Researcher: The target is an MTH865 family protein from Euryarchaeota: MGNIEEELREQFFEAFSPATYPISNQMDLVPTLPNGMSTRFESGDFSMTVIELSMRLSDKQDFPYETVEDLIEDLIDGMKEKGII

The starting binder is a nanobody, numbered sequentially along its chain: QVQLQESGGGLVQAGGSLRLSCAASGSIDDDTFLTWYRQAPGKQREWVATMDDDGKTLYASSVEGRFTLSRDNAKNTVYLQMNSLKPEDTAVYYCNLSQPPTDYWGQGTQVTVSS

In silico complex, binder last:
């Protein structure tokens, strides 16, 4: 059934789209996240918080991001490059 | 399995300091994050700070500059040094060891900051 990438993209959009863009660092997301940096994304066996993702992907993010779509694409690409997904 | 033991909580006056400890019974590997959370009565649990297996740290803005994570690998223990404490820091502090998708939690240690 559902692709883990597709499920995560949906969750990322819901969580990150309310932020005010452009964002210049991960802390710009916190005011609008459901549980701040503890906001958790899950699909099947995958389970990671915003802080866990930001720490694992710190060398793969290229702030600033002008749109939520740009953020999500880099996030997904970084996760694939690190083998997270 | 991993087991976590928090210690170091207590009652302290505003402006004071405490050092919390989180001792782990297992080894920390490449996919491990150690995180401190806190929860005040009637509020949702709040992230405080995280250290990864490389020793990188990240802090909530409310505590940055006042709280410092450190690690003693010989004792398999992570410390949270809390300085310039405020009444708003009053909470039960929990350590969490995350080896995604598995999480391990300590029992919590109370920190009370009086004015």
């Amino acid at each position: 059934m559902g692709n883990i990438e597709e499920e995560l993209r949906e969750q990322f959009f819901e969580a990150f789209s309310p932020a005010t863009y452009p964002i210049s660092n991960q802390m710009d997301l916190v005011p609008t996240l459901p549980n701040g940096m503890s906001t958790r994304f899950e699909s099947g066996d995958f389970s990671m918080t915003v802080i866990e993702l930001s720490m694992r992907l710190s060398d793969k993010q290229d702030f600033p991001y002008e749109t939520v779509e740009d953020l999500i694409e880099d996030l997904i690409d970084g996760m694939k490059e690190k083998g997270i997904i | 399995q991993v087991q976590l033991q928090e210690s170091g909580g207590g009652l302290v006056q505003a402006g004071g300091s405490l050092r919390l400890s989180c001792a782990a019974s297992g080894s920390i590997d490449d996919d491990t994050f150690l995180t401190w959370y806190r929860q005040a009565p009637g509020k949702q649990r709040e992230w405080v700070a995280t250290m990864d297996d490389d020793g990188k740290t990240l802090y909530a803005s409310s505590v940055e500059g006042r709280f410092t994570l450190s690690r003693d690998n010989a004792k398999n223990t992570v410390y949270l040094q809390m300085n310039s404490l405020k009444p708003e820091d009053t909470a039960v502090y929990y350590c969490n060891l995350s080896q995604p998708p598995t999480d391990y939690w300590g029992q919590g240690t109370q920190v009370t900051v009086s004015s």

How does it sit?

Modeller: Every structure here, and every gain, loss or tie, is computed rather than measured. The nanobody's Phe33, Thr50 and Asp52 gather around Met55 on a target helix, while its framework Trp47 covers the target's Met37 and Ile51. Its CDR3 loop reaches the neighbouring strand residues Arg40 and Met48.

Researcher: Tell me if changing the nanobody's aspartate 31 to glutamine and threonine 50 to isoleucine compromises binding.

Modeller: Yes, predicted binding suffers. Asp31 in CDR1 forms a salt bridge with the target's Arg56, and Thr50 in CDR2 touches its Ile51 and Met55. Neutral glutamine cannot keep that bridge, but this candidate has no reliable pose, so neither replacement can be singled out.

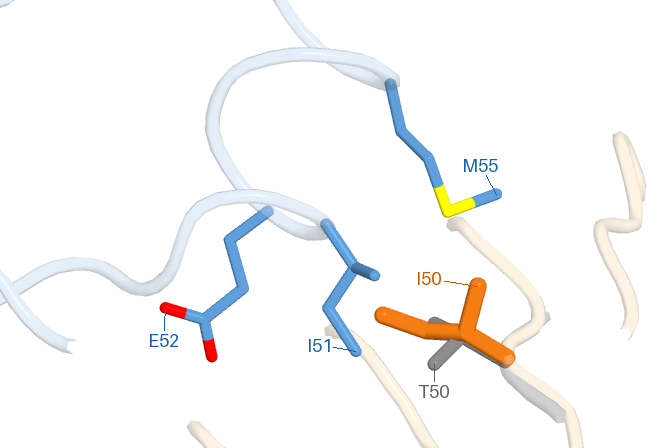
Threonine 50 to isoleucine, overlaid on the earlier pose near Ile51, Glu52 and Met55, with the old side chain gray, the new orange and target residues blue. Here and below, any dashes link polar atoms that lie close in one sampled model; the text follows the consensus of the predictions, so the two can differ.

Researcher: I'm worried aspartate 52 to isoleucine with leucine 58 to asparagine might wreck binding. Should I be?

Modeller: Yes, it is predicted to worsen. In CDR2, Asp52 rests against the target's Met55 and Leu58 against its Gln26. The candidate finds no convincing placement; losing a charge or a nonpolar contact could be responsible.

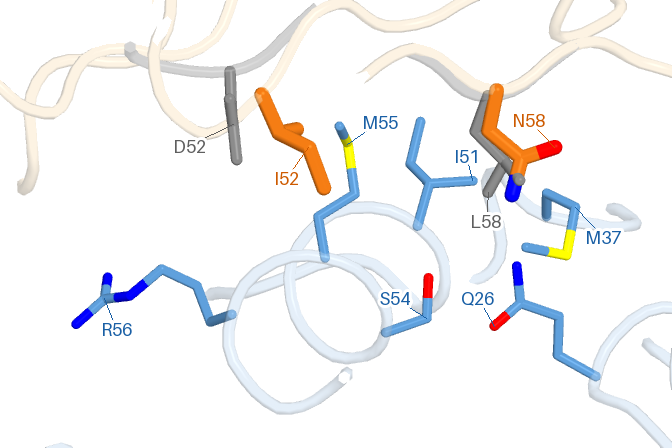
Aspartate 52 to isoleucine and leucine 58 to asparagine, overlaid on the earlier pose near target Gln26 and Met55.

Researcher: Sort phenylalanine 33 to tryptophan with lysine 56 to glycine: stronger, weaker or no change?

Modeller: Weaker in the prediction, with uncertain docking. Phe33 lies across the target's Glu52, Met55 and Arg56, where a larger ring may not fit. Glycine also gives up Lys56's hydrogen bond to the target's Ser58.

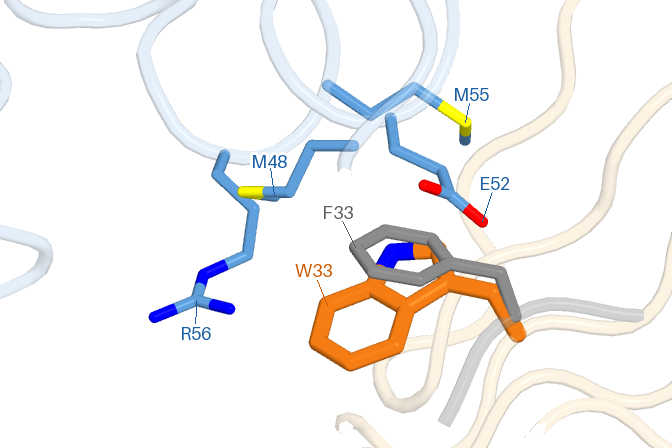
Phenylalanine 33 to tryptophan, overlaid on the earlier pose near target Glu52, Met55 and Arg56.

Researcher: Will aspartate 52 to glycine with serine 98 to alanine bind worse?

Modeller: Yes, it is expected to, and no clear pose emerges. Glycine removes the side chain touching the target's Met55, and alanine lacks the hydroxyl that CDR3's Ser98 offers the target's Glu52.

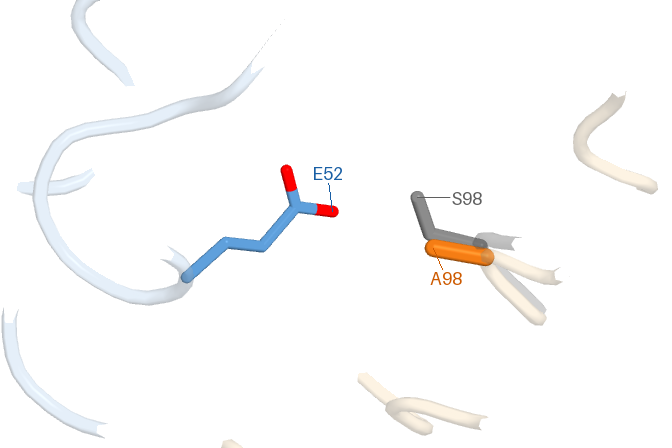
Serine 98 to alanine, overlaid on the earlier pose beside target Glu52.

Researcher: Does phenylalanine 33 to serine with threonine 50 to isoleucine compromise binding?

Modeller: It does in the model, leaving the placement unresolved. Both positions touch the target's Met55. Small, polar serine probably cannot cover the helix as the ring does, though isoleucine's own effect remains unknown.

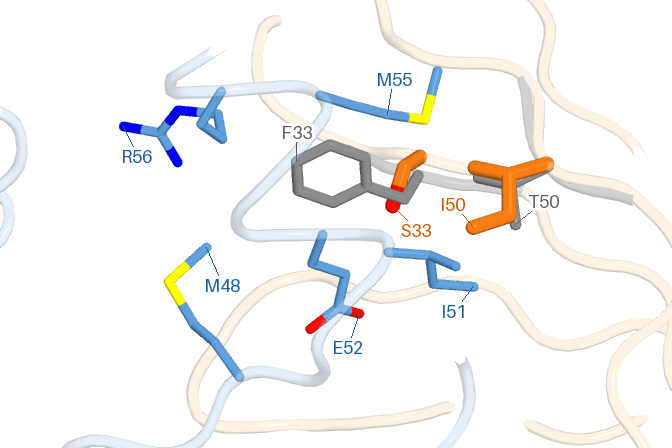
Phenylalanine 33 to serine and threonine 50 to isoleucine, overlaid on the earlier pose near target Ile51 and Met55.

Researcher: Should I worry about threonine 50 to proline with aspartate 52 to asparagine?

Modeller: Yes, binding is predicted to weaken. Both original residues meet the target's Met55, and the new contacts are uncertain. Proline may distort the nanobody's strand, while asparagine keeps aspartate's shape but drops its charge.

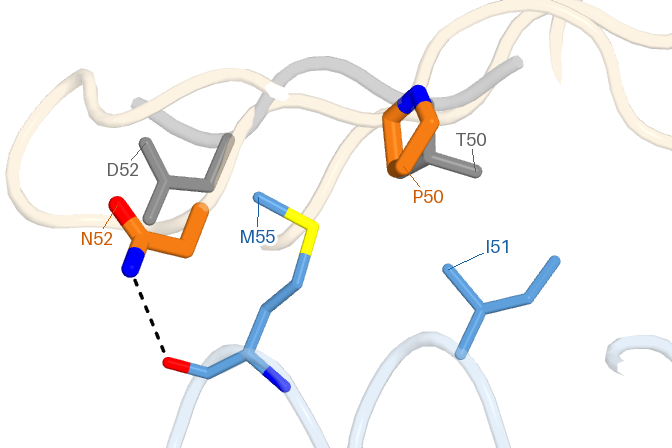
Threonine 50 to proline and aspartate 52 to asparagine, with target Ile51 and Met55.

Researcher: Which bin for leucine 58 to methionine with aspartate 103 to tyrosine: stronger, weaker or unchanged?

Modeller: Stronger, as predicted. Where Leu58 touches the target's Gln26, flexible Met58 reaches its nonpolar Ile51 and Met55. In CDR3, Tyr103 trades a salt bridge with the target's Arg40 for packing against it, and removes a negative charge near the target's Glu52. The nanobody's Pro101 also gains contact with the target's Ser47. Better burial and less repulsion may both help. This pair becomes the working design.

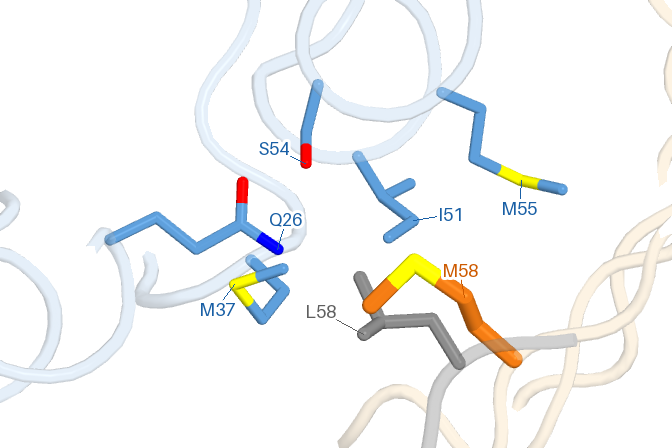
Leucine 58 to methionine, with target Gln26, Ile51 and Met55.

Researcher: Is threonine 32 to alanine with threonine 57 to leucine going to bind worse?

Modeller: Yes, far worse by prediction, with no dependable pose. Thr32 only grazes the target's Arg56, and Thr57 its Met55, so those contacts don't explain so large a loss.

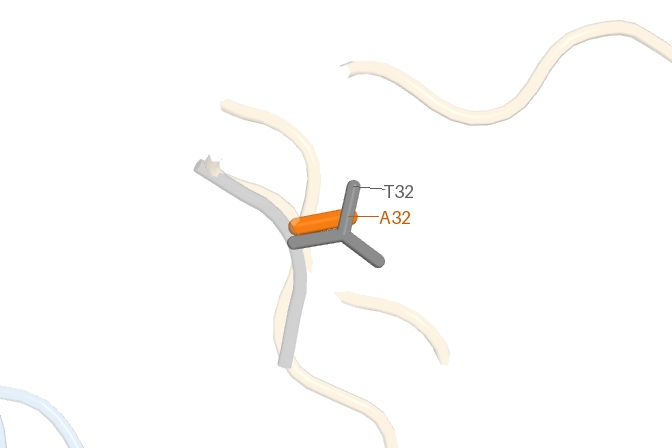
Threonine 32 to alanine, overlaid on the earlier pose, with no target residue close enough to draw.

Researcher: Tell me whether phenylalanine 33 to arginine with proline 100 to serine hurts binding.

Modeller: Badly, in the model, and the docking becomes unclear. Phe33 now touches the target's Met48 as well as the helix, and Pro100 also leans on Met48. Both nonpolar rings go, and arginine may be repelled by the target's Arg56.

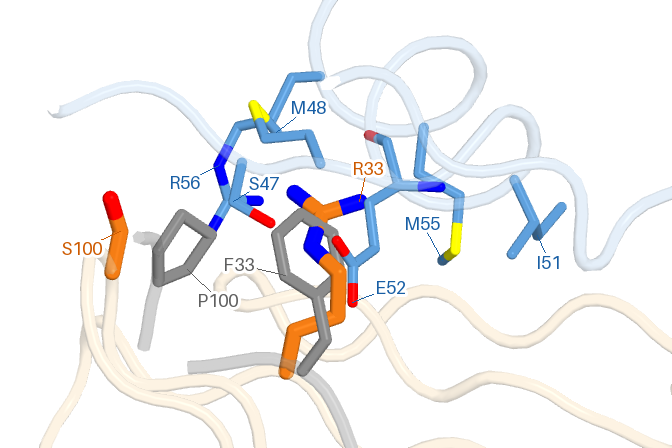
Phenylalanine 33 to arginine and proline 100 to serine, overlaid on the earlier pose near target Met48 and Arg56.

Researcher: Might threonine 57 to tryptophan with methionine 58 to threonine wreck binding?

Modeller: Yes, a large loss is predicted, without a trustworthy placement. Threonine may be too short to reach the target's Ile51 and Met55 as Met58 does. Tryptophan adds bulk where Thr57 merely brushes Met55.

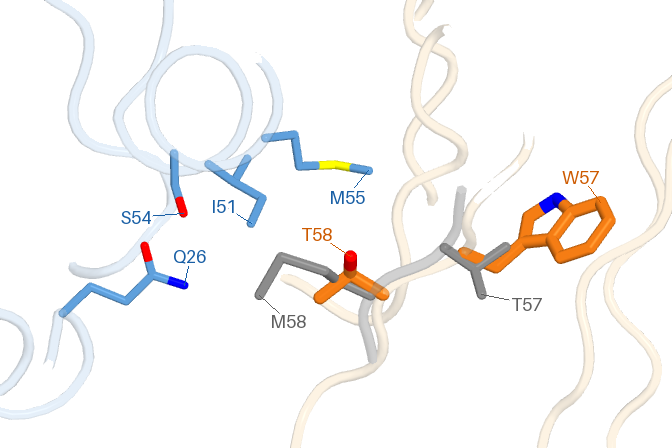
Threonine 57 to tryptophan and methionine 58 to threonine, overlaid on the earlier pose near target Ile51 and Met55.

Researcher: Sort threonine 50 to isoleucine with proline 100 to asparagine: stronger, weaker or level?

Modeller: A stronger predicted binder. Thr50 touches only the target's Met55 in the working design, whereas Ile50 adds Ile51 and Glu52. Asn100 keeps proline's contact with the target's Met48, adds Phe46 and hydrogen-bonds to the backbone of Ser47, a natural job for an amide. The nanobody's Lys56 gains packing on Met55, while its Pro101 leaves Ser47. Both replacements are carried forward. Isoleucine's earlier losses probably reflect its partners or the different background.

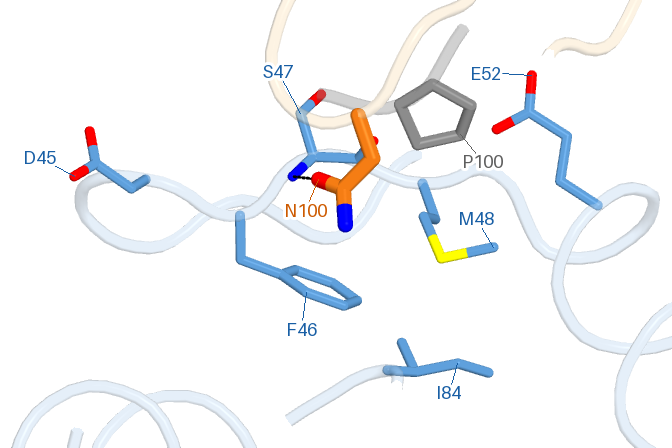
Proline 100 to asparagine, with target Phe46, Ser47 and Met48.

Researcher: Will threonine 32 to tyrosine with threonine 102 to aspartate bind worse?

Modeller: No, it is expected to bind better, and both join the working design. Position 32 still just skims the target's Arg56, and position 102 makes no lasting contact before or after. The contacts leave this gain unexplained.

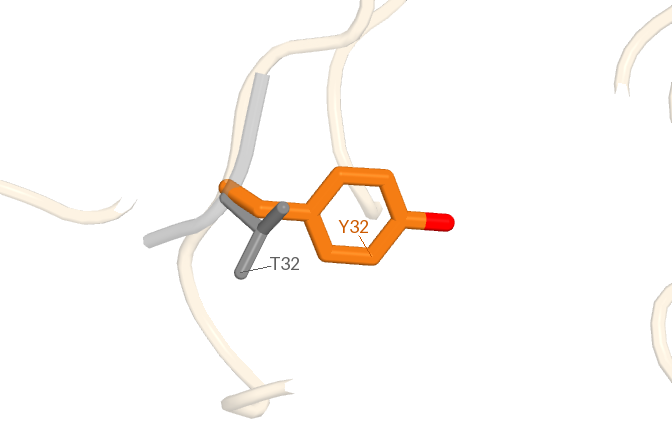
Threonine 32 to tyrosine, with no target residue close enough to draw.

Researcher: Is binding compromised by tyrosine 32 to histidine with phenylalanine 33 to histidine?

Modeller: Yes, the prediction is weaker. His32 loses the faint touch on the target's Arg56. His33 keeps the helix contacts but loses the target's Met48, suggesting that a smaller, more polar ring spans this site less well.

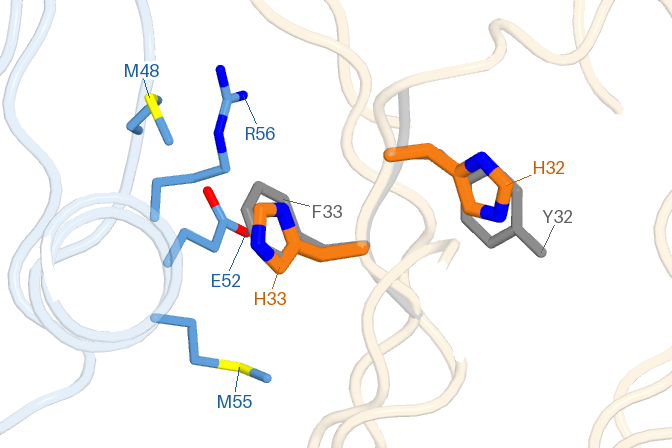
Tyrosine 32 and phenylalanine 33 to histidine, with target Met48, Met55 and Arg56.

Researcher: Should asparagine 100 to valine with proline 101 to lysine worry me?

Modeller: Yes, predicted binding falls sharply. Val100 loses the backbone hydrogen bond and the Met48 contact, only brushing the target's Asp45, Phe46 and Ser47. Pro101 lies against Asp45 and Phe46; Lys101 leaves Phe46 and forms a salt bridge with Asp45. That bridge apparently cannot make up for the looser fit.

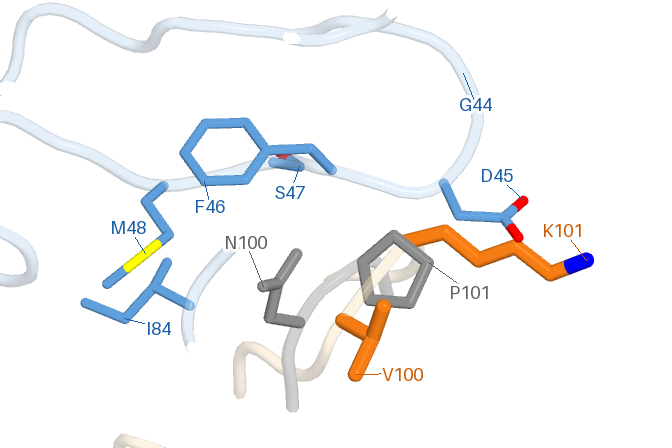
Asparagine 100 to valine and proline 101 to lysine, with target Asp45, Phe46 and Ser47.

Researcher: Stronger, weaker or no change for isoleucine 50 to threonine with methionine 58 to lysine?

Modeller: Essentially no predicted change, so the working design stays. Thr50 retreats to the target's Met55 alone, and the nanobody's Lys56 loses its bond to the target's Ser58. Lys58 still meets Ile51 and Met55, presumably through its long carbon chain. Isoleucine's extra contacts seem dispensable in this pairing.

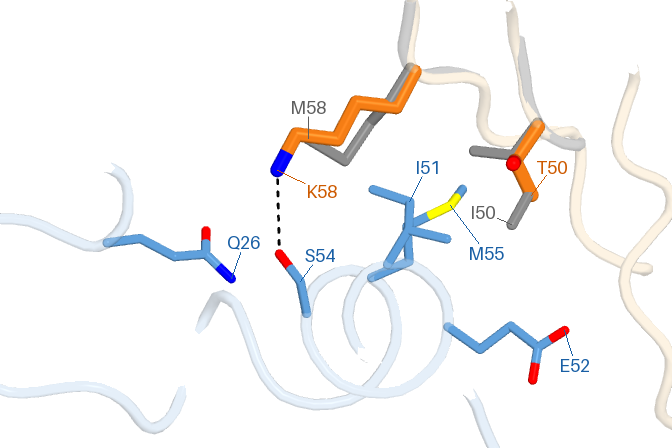
Isoleucine 50 to threonine and methionine 58 to lysine, with target Ile51, Glu52 and Met55.

Researcher: Does serine 98 to valine with tyrosine 103 to tryptophan bind worse?

Modeller: Yes, much worse in the model, with no settled pose. Valine cannot make Ser98's hydrogen bond to the target's Glu52, and tryptophan may be too bulky where Tyr103 meets the target's Arg40.

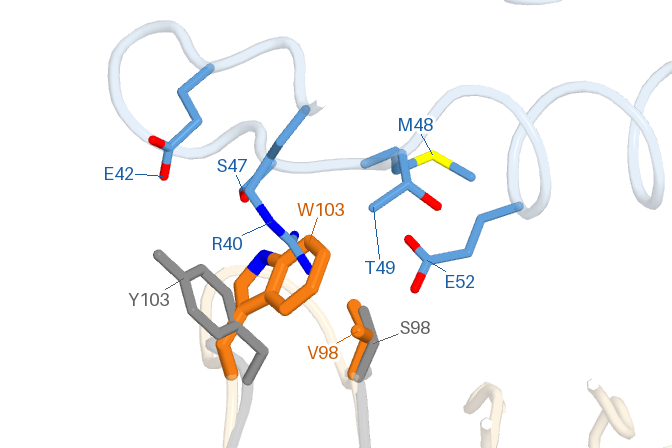
Serine 98 to valine and tyrosine 103 to tryptophan, overlaid on the earlier pose near target Arg40 and Glu52.

Researcher: Tell me if tyrosine 32 to tryptophan with methionine 58 to isoleucine compromises binding.

Modeller: No, predicted binding is about the same, and neither is kept. Trp32 grazes the target's Arg56 as tyrosine does, and nonpolar Ile58 preserves methionine's contacts with the target's Ile51 and Met55.

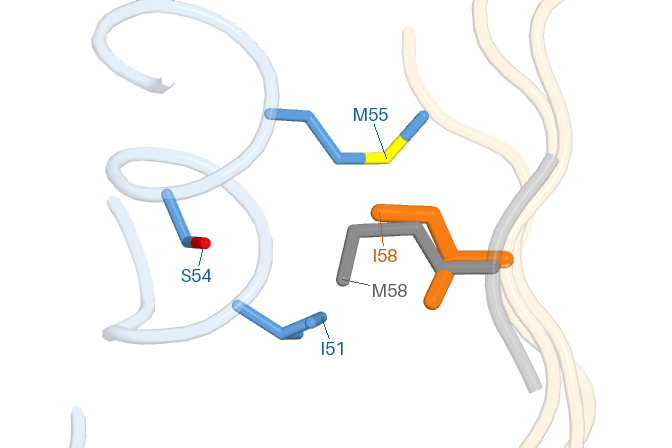
Methionine 58 to isoleucine, with target Ile51, Ser54 and Met55.

Researcher: I'm worried about serine 98 to glutamate with tyrosine 103 to aspartate. Should I be?

Modeller: Yes, a steep drop is predicted, and the placement is uncertain. The candidate gives up Ser98's hydrogen bond to the target's Glu52 and the ring against its Arg40. Two negative charges near Glu52 would plausibly repel it.

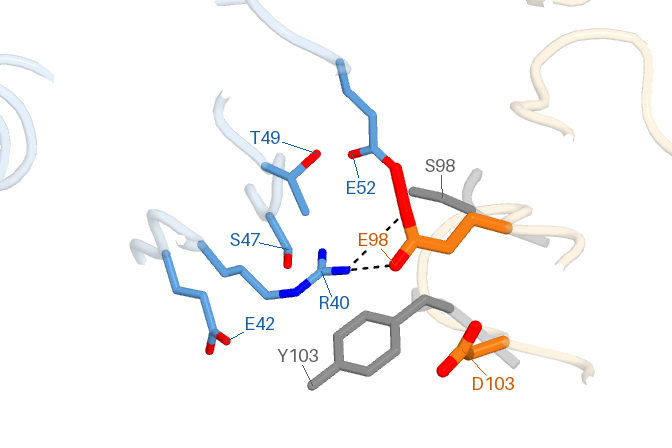
Serine 98 to glutamate and tyrosine 103 to aspartate, with target Arg40 and Glu52.

Researcher: Which design is best overall?

Modeller: The one carrying Tyr32, Ile50, Met58, Asn100, Asp102 and Tyr103: QVQLQESGGGLVQAGGSLRLSCAASGSIDDDYFLTWYRQAPGKQREWVAIMDDDGKTMYASSVEGRFTLSRDNAKNTVYLQMNSLKPEDTAVYYCNLSQNPDYYWGQGTQVTVSS

It is predicted to bind far better than the start, with a moderately confident interface.

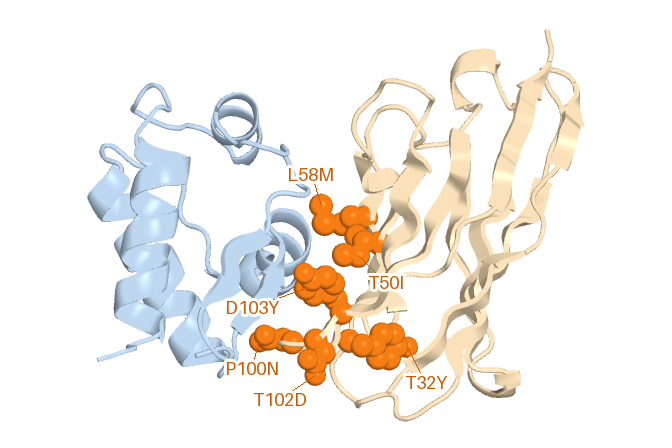
The final complex, target pale blue and binder pale orange, with changed side chains as orange spheres.

Researcher: What does this target want from a binder?

Modeller: The predictions favor covering its Met48, Ile51 and Met55 with the nanobody's Phe33, Trp47, Ile50 and Met58. Position 58 also accepts isoleucine, or lysine alongside Thr50. Around that patch, they favor the nanobody's Asp31, Asp52 and Asp53 pairing with the target's Arg56, and Lys56 bonding to the target's helix. In CDR3, they favor Ser98's hydroxyl toward the target's Glu52, Asn100's amide toward its Ser47 backbone, Pro101 against Phe46 and Tyr103 against Arg40.

Every replacement came paired, so individual credit is inferred. Still, the predictions argue against replacing the nanobody's Phe33, Asp52, Thr57 or Ser98, crowding negative charge near the target's Glu52, or trading a close CDR3 fit for a salt bridge.